# Designing a minibinder for an oyster PDZ protein

Target sequence: MEFTITLQQLETGFGFRIIGGTEEGSQVSVGHIVPNGSADLDGRLRTGDEITHVDGQNVINSSHHHVVSLMRLAGQRGHVTLGVRRRVLGVVSVNLLRCVTVVKE

Starting binder sequence: QFEFAPDRNAVEIDVPVRDTDEAREIERAFRDLVGGSDYRLRAELEENDDSHKLRLVAVPINPSLAGAGEEPLQKFVKYLTDNGIRFRASTLV

This is the structural model for those sequences.
């Protein structure tokens, strides 16, 4: 499942943690969501969501430090638009043969 | 005053370690490579039964200049990767 959200920056920032990146061999994703922060009040983000875009820039296979710098720049503008990819468990075992398919919608 | 104003732009690096000796070695590298820079440093060792996790935190001294001087953190991350040390980086935005 993929979707796009726009968060407004509050005095506490956007209110979630960025986790991972190419430095540790993982996709940048959403960690802890700060209670009553922008992300929490918006309500659409969940822990574990993968971030695919920041203000239109593709961050698939990006470093942690690069994504954080994009977020800092977005903070200077007061808002950020995120492309988000959420894994939905609806595995269709094509394998029976060998493919695991994540249901998207 | 905001009661829930966490350390904005703080970078946390969680490192699983085998024992306290390994934790001290990694913390020393953290303080050597990142200390004396634009960051305030913290380190905490969490111990459970057979698992130990070292949590290293770098907080920008001046939040309005966050991101300045990222080279020390990148040097520490390189130390971790050069030594095959697994870690998880996390930054509050």
């Amino acid at each position: 499942m993929e979707f796009t959200i726009t968060l407004q920056q509050l005095e506490t920032g956007f209110g979630f943690r960025i986790i991972g990146g190419t430095e540790e061999g993982s996709q940048v994703s959403v960690g802890h969501i700060v209670p009553n922060g922008s992300a929490d009040l918006d309500g659409r983000l969940r822990t574990g969501d993968e971030i695919t875009h920041v203000d239109g820039q593709n961050v698939i296979n990006s470093s942690h430090h690069h994504v954080v710098s994009l977020m800092r720049l977005a903070g200077q503008r007061g808002h950020v638009t995120l492309g988000v990819r959420r894994r939905v468990l609806g595995v269709v075992s094509v394998n029976l043969l060998r493919c695991v398919t994540v249901v998207k919608e | 005053q905001f009661e829930f104003a966490p350390d904005r732009n703080a970078v946390e690096i969680d490192v699983p370690v085998r024992d306290t000796d390994e934790a001290r070695e990694i913390e020393r590298a953290f303080r050597d490579l990142v200390g004396g820079s634009d960051y305030r440093l913290r380190a905490e060792l969490e111990e459970n039964d057979d698992s130990h996790k070292l949590r290293l935190v770098a907080v920008p001294i001046n939040p309005s200049l966050a991101g300045a001087g990222e080279e020390p953190l990148q040097k520490f991350v390189k130390y971790l990767t050069d030594n095959g040390i697994r870690f998880r980086a996390s930054t509050l935005v």

The target comes from membrane-associated guanylate kinase, WW and PDZ domain-containing protein 1 of Crassostrea gigas. Its site includes a loop (T12 to F14), a strand (G15 to I19) followed by G20, the acidic pair E23 and E24, and a helical face from H64 to R72. The 93-residue binder lays its last strand alongside the target's strand, while its second helix touches target E23, H65 and R72.

All structures and binding outcomes here come from a prediction model, not from measurement. Each design is compared with the parent sequence, the best so far, and only improvements carry forward.

## 1. R8Q, T81S, F87W and V93K

Are R8Q, T81S, F87W and V93K together good or bad for binding? Very bad, by prediction. No reliable bound arrangement emerges. In the parent sequence, terminal V93 nestles against target F16, I18 and M71 and hydrogen-bonds to the backbone of target F14, G15 and F16. Charged lysine probably suits this greasy pocket poorly, but the four substitutions cannot be separated.

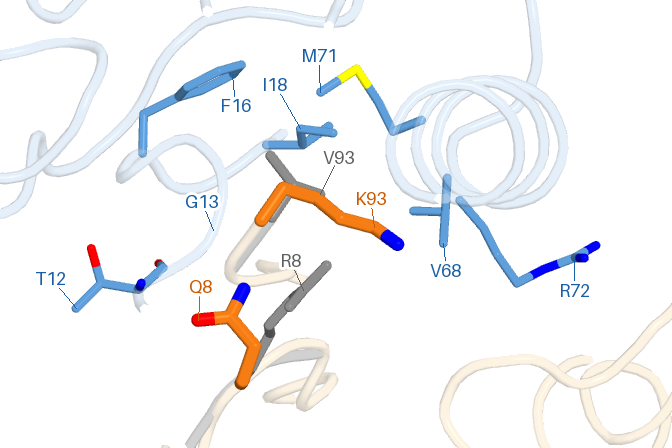
V93K and R8Q, with old side chains gray, new ones orange, and target residues including G13, F16, I18 and M71 blue. Dashes in these pictures mark polar contacts in a single prediction; some don't hold up in repeat predictions, and the text doesn't count them.

## 2. F4L and F87I

Do F4L and F87I strengthen the binder's hold on the target? No, predicted binding gets weaker. Binder F87 rests against target E23 and E24, whereas isoleucine only grazes E24, and the binder shifts. Losing the broad ring is a plausible cause, though F4L, which makes no lasting contact, could act through the fold.

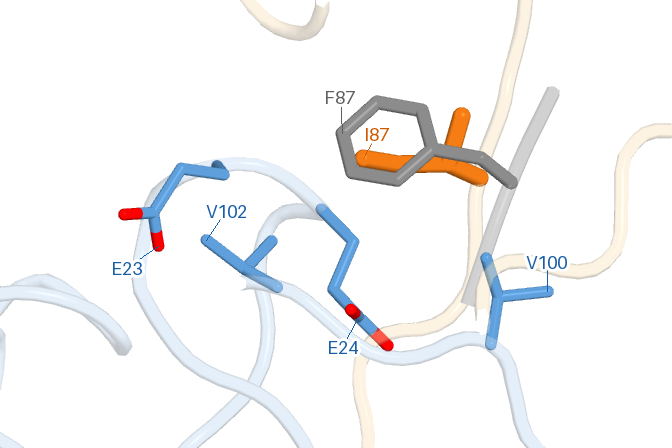
F87I beside target E23, E24, V100 and V102.

## 3. G67N

What does G67N do to affinity for the target? It leaves predicted affinity about unchanged. The binder's glycine skims target R72, and asparagine only skims target S69 and R72, adding no firm contact.

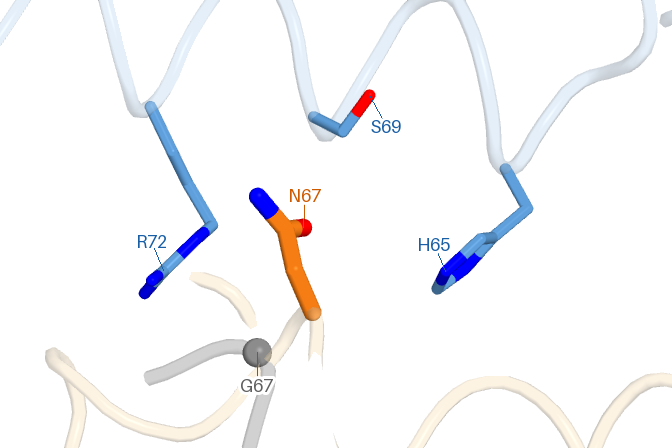
G67N near target H65, S69 and R72.

## 4. R8E, E70P, F87Y and R88F

Are R8E, E70P, F87Y and R88F good or bad for binding? Neither, in the prediction. Binder Y87 keeps a ring against target E23 and hydrogen-bonds to target H65, which P70 no longer holds. The binder shifts, losing the salt bridges from its R88 to target E24 and its E12 to target R17. Gains may offset losses, or those bridges may matter little.

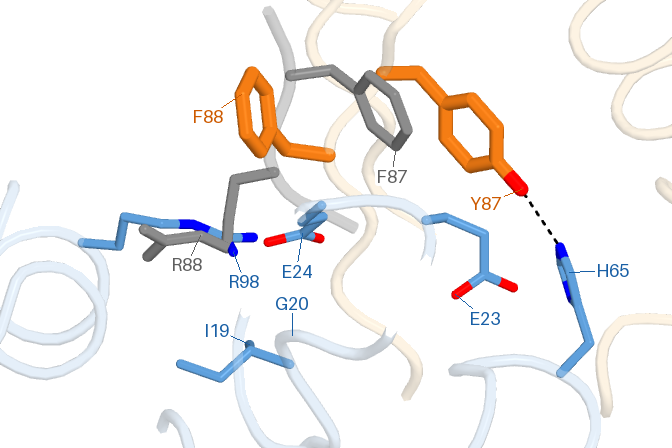
F87Y and R88F near target I19, E23, E24 and H65.

## 5. R8Y and T91Y

Do R8Y and T91Y tighten the binder's grip? No, predicted binding gets far weaker. The complex can no longer be modelled with confidence. Binder T91 pairs with the backbone of target I18, hydrogen-bonds to target H64 and touches target V68. Tyrosine is probably too bulky there, although the loop substitution R8Y may share the blame.

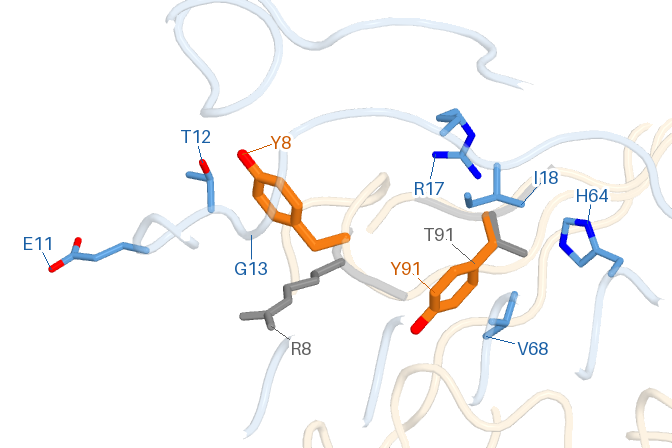
T91Y and R8Y with target G13, R17, I18, H64 and V68.

## 6. G67N and A89I

What do G67N and A89I do to affinity? They raise predicted affinity, and both join the parent sequence. In the binder's last strand, I89 keeps alanine's backbone bonds and its contact with target H64, and adds packing against target G20 and E24. Since G67N alone makes little difference, the gain likely comes from isoleucine filling more space.

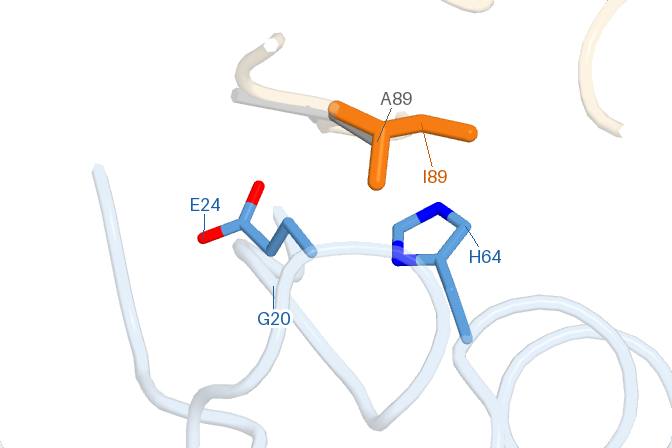
A89I among target G20, E24 and H64.

## 7. E47R

Is E47R good or bad for binding? Neither, as modelled. This position in the binder's second strand makes no lasting target contact with either charge.

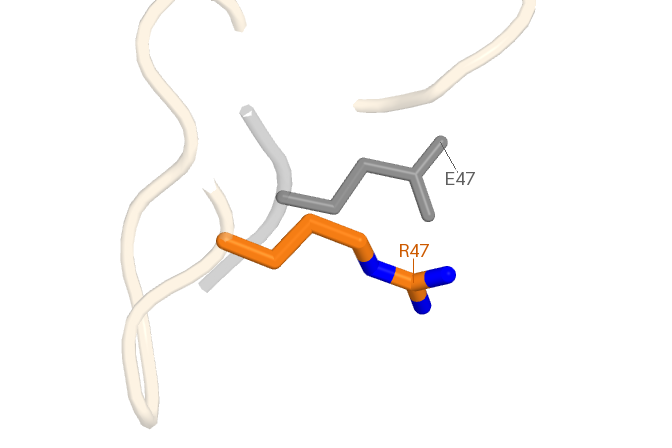
E47R, with no target residue near enough to draw.

## 8. R8K and V77I

Do R8K and V77I strengthen the hold? No, predicted binding stays roughly where it was. Binder R8 hydrogen-bonds to the backbone of target E11 and lies against target G13, while lysine merely brushes that loop. Binder I77 meets target E23 much as valine does.

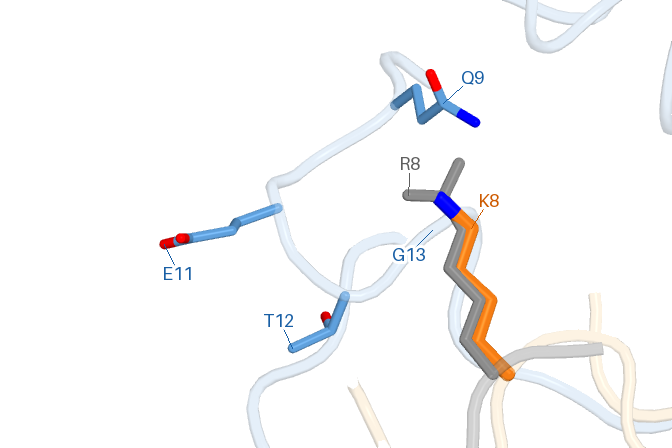
R8K beside target Q9, E11, T12 and G13.

## 9. L92P

What does L92P do to affinity? It raises computed affinity and enters the parent sequence. Proline keeps leucine's contact with target R17 but loses target F16. Elsewhere, binder T81 gains packing against target E23 and binder T91 against target H64, while binder I89 loses its hold on target G20. These mixed changes do not clearly explain the gain; proline may stiffen the strand's end in a useful shape.

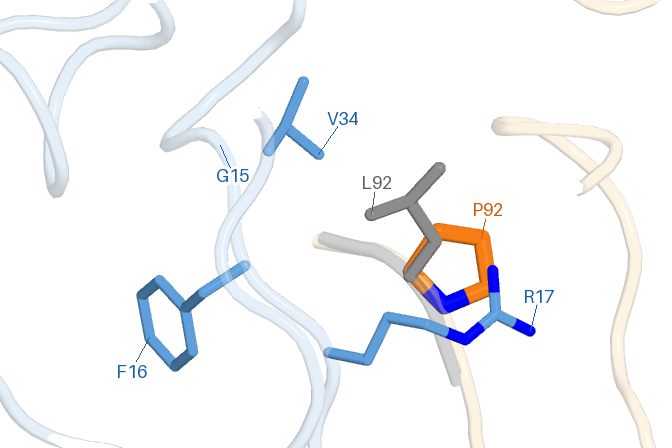
L92P with target G15, F16, R17 and V34.

## 10. A68P

Is A68P good or bad for binding? The prediction says neither. In the binder's second helix, alanine's backbone hydrogen bond to target R72 gives way to proline resting on target H64. Binder N67 gains a bond to target S69 as binder Q74 lets go of target H65, apparently an even trade.

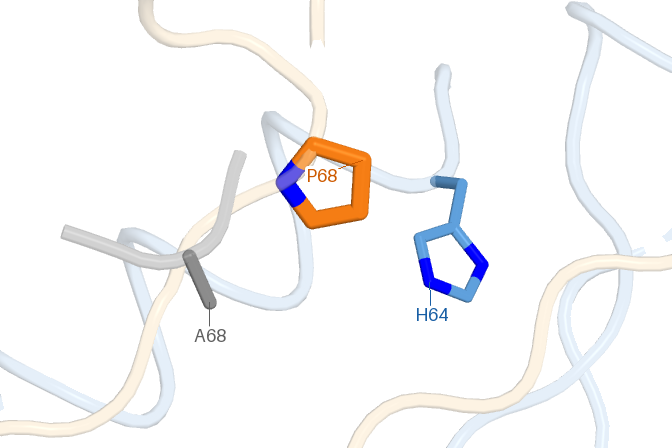
A68P near target H64, with the old binder overlaid on the new pose.

## 11. F2L, P16D, V77T and I85Y

Do F2L, P16D, V77T and I85Y strengthen the hold? Yes, predicted binding strengthens, and all four carry forward. Only binder position 77 steadily touches the target, trading valine's contact with target E23 for threonine's hydrogen bond to target H65. Binder E70 also settles against target H65 and V68. A small hydroxyl group plausibly suits the histidine, but the other substitutions may help through the fold.

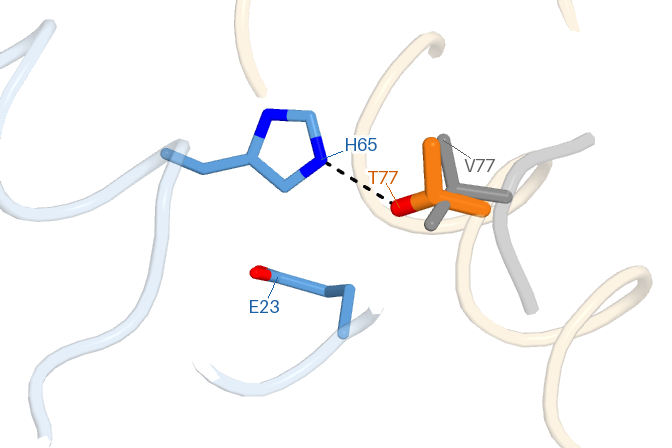
V77T with target E23 and H65.

## 12. E70L and T77Y

What do E70L and T77Y do to affinity? They leave modelled affinity about the same. Binder L70 spreads across target H65, V68, S69 and R72, but both substitutions remove hydrogen bonds to H65. Wider nonpolar contact may balance that loss.

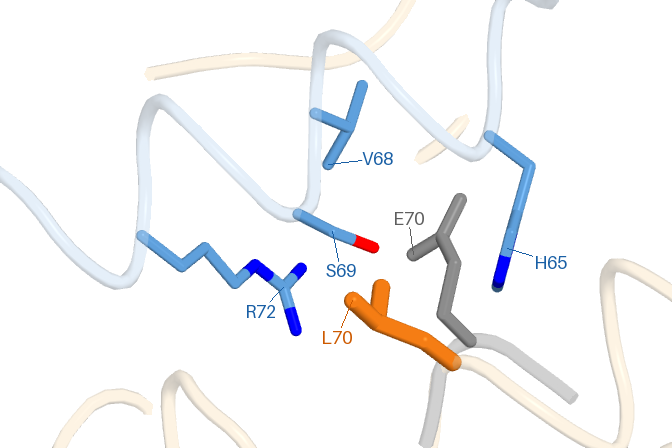
E70L facing target H65, V68, S69 and R72.

## 13. F87R

Is F87R good or bad for binding? Bad, according to the prediction. Arginine touches target E23 and bonds to its backbone, but loses the ring's contact with target E24 and forms no salt bridge. This acidic patch seems to prefer a flat aromatic face here to an opposite charge.

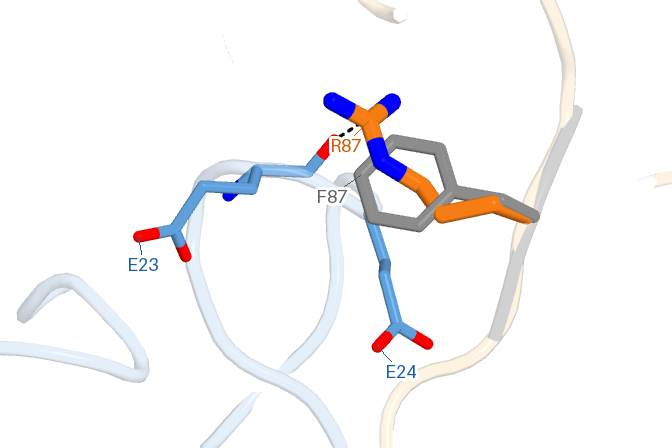
F87R beside target E23 and E24.

## 14. E70D and T91I

Do E70D and T91I tighten the grip? No, binding is expected to weaken. Binder I91 keeps the strand pairing but lacks the hydroxyl that bonds to target H64. The shorter D70 hardly reaches target H65. Either loss could matter, though other replacements of binder E70 appear tolerated, which points tentatively to T91I.

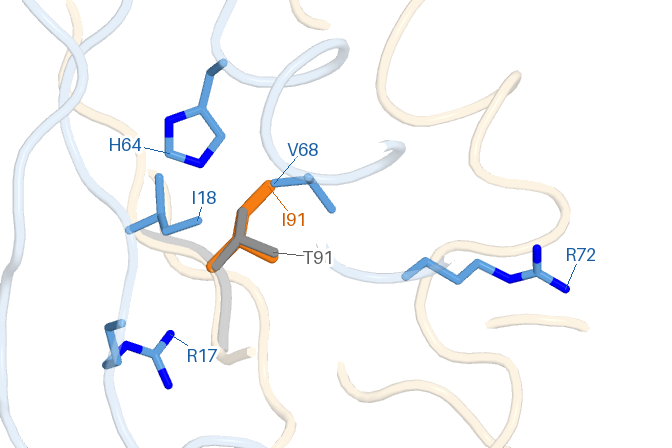
T91I among target R17, I18, H64, V68 and R72.

## 15. R8K

What does R8K alone do to affinity? Predicted affinity hardly moves. In this parent sequence, R8 only grazes target T12 and R17, and lysine likewise grazes R17.

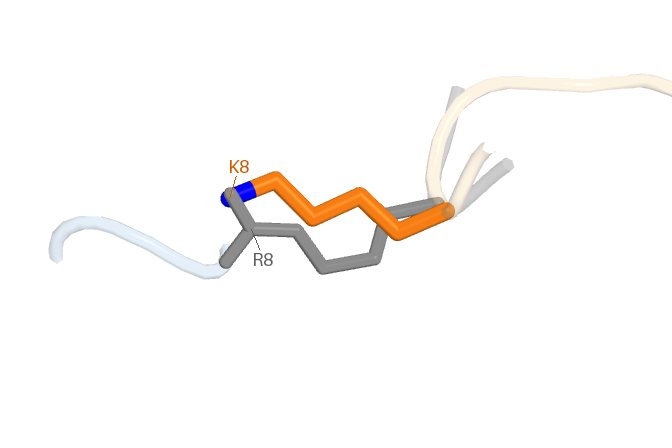
R8K with the old binder overlaid on the new pose and no target residue near enough to draw.

## 16. E12N

Is E12N good or bad for binding? Neither, as computed. E12, in the binder's first strand, now scarcely reaches target R17, so removing its charge probably costs little.

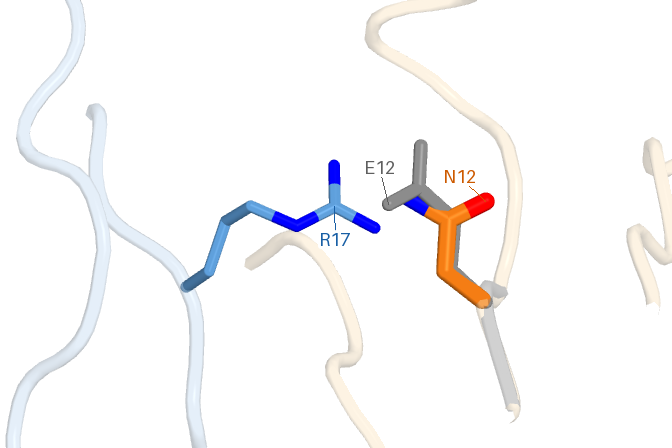
E12N near target R17.

## What the target wants

Design 11 is the best overall, with predicted binding far better than the start. It carries F2L, P16D, G67N, V77T, I85Y, A89I and L92P.

Final binder sequence: QLEFAPDRNAVEIDVDVRDTDEAREIERAFRDLVGGSDYRLRAELEENDDSHKLRLVAVPINPSLANAGEEPLQKFTKYLTDNGYRFRISTPV

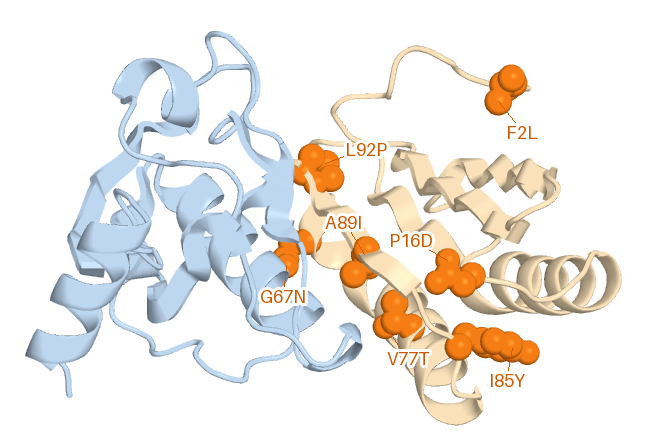
The final complex, with the target pale blue, the binder pale orange and side chains that differ from the start as orange spheres.

The predictions favor an interface carried by the binder's last strand: an aromatic ring at 87 against target E23 and E24, isoleucine at 89 against target H64, and proline at 92 beside target R17. Designs with several substitutions also suggest keeping a small hydroxyl-bearing residue at 91 and valine at 93 in the hydrophobic pocket. The binder's second helix is more tolerant, with E70 and T77 bonding to target H65 in the best design.

The predictions argue against arginine at binder position 87 and, less certainly, isoleucine at 87, tyrosine or isoleucine at 91, and lysine at 93. Changing charges at peripheral binder positions such as 12 and 47 offers little predicted gain.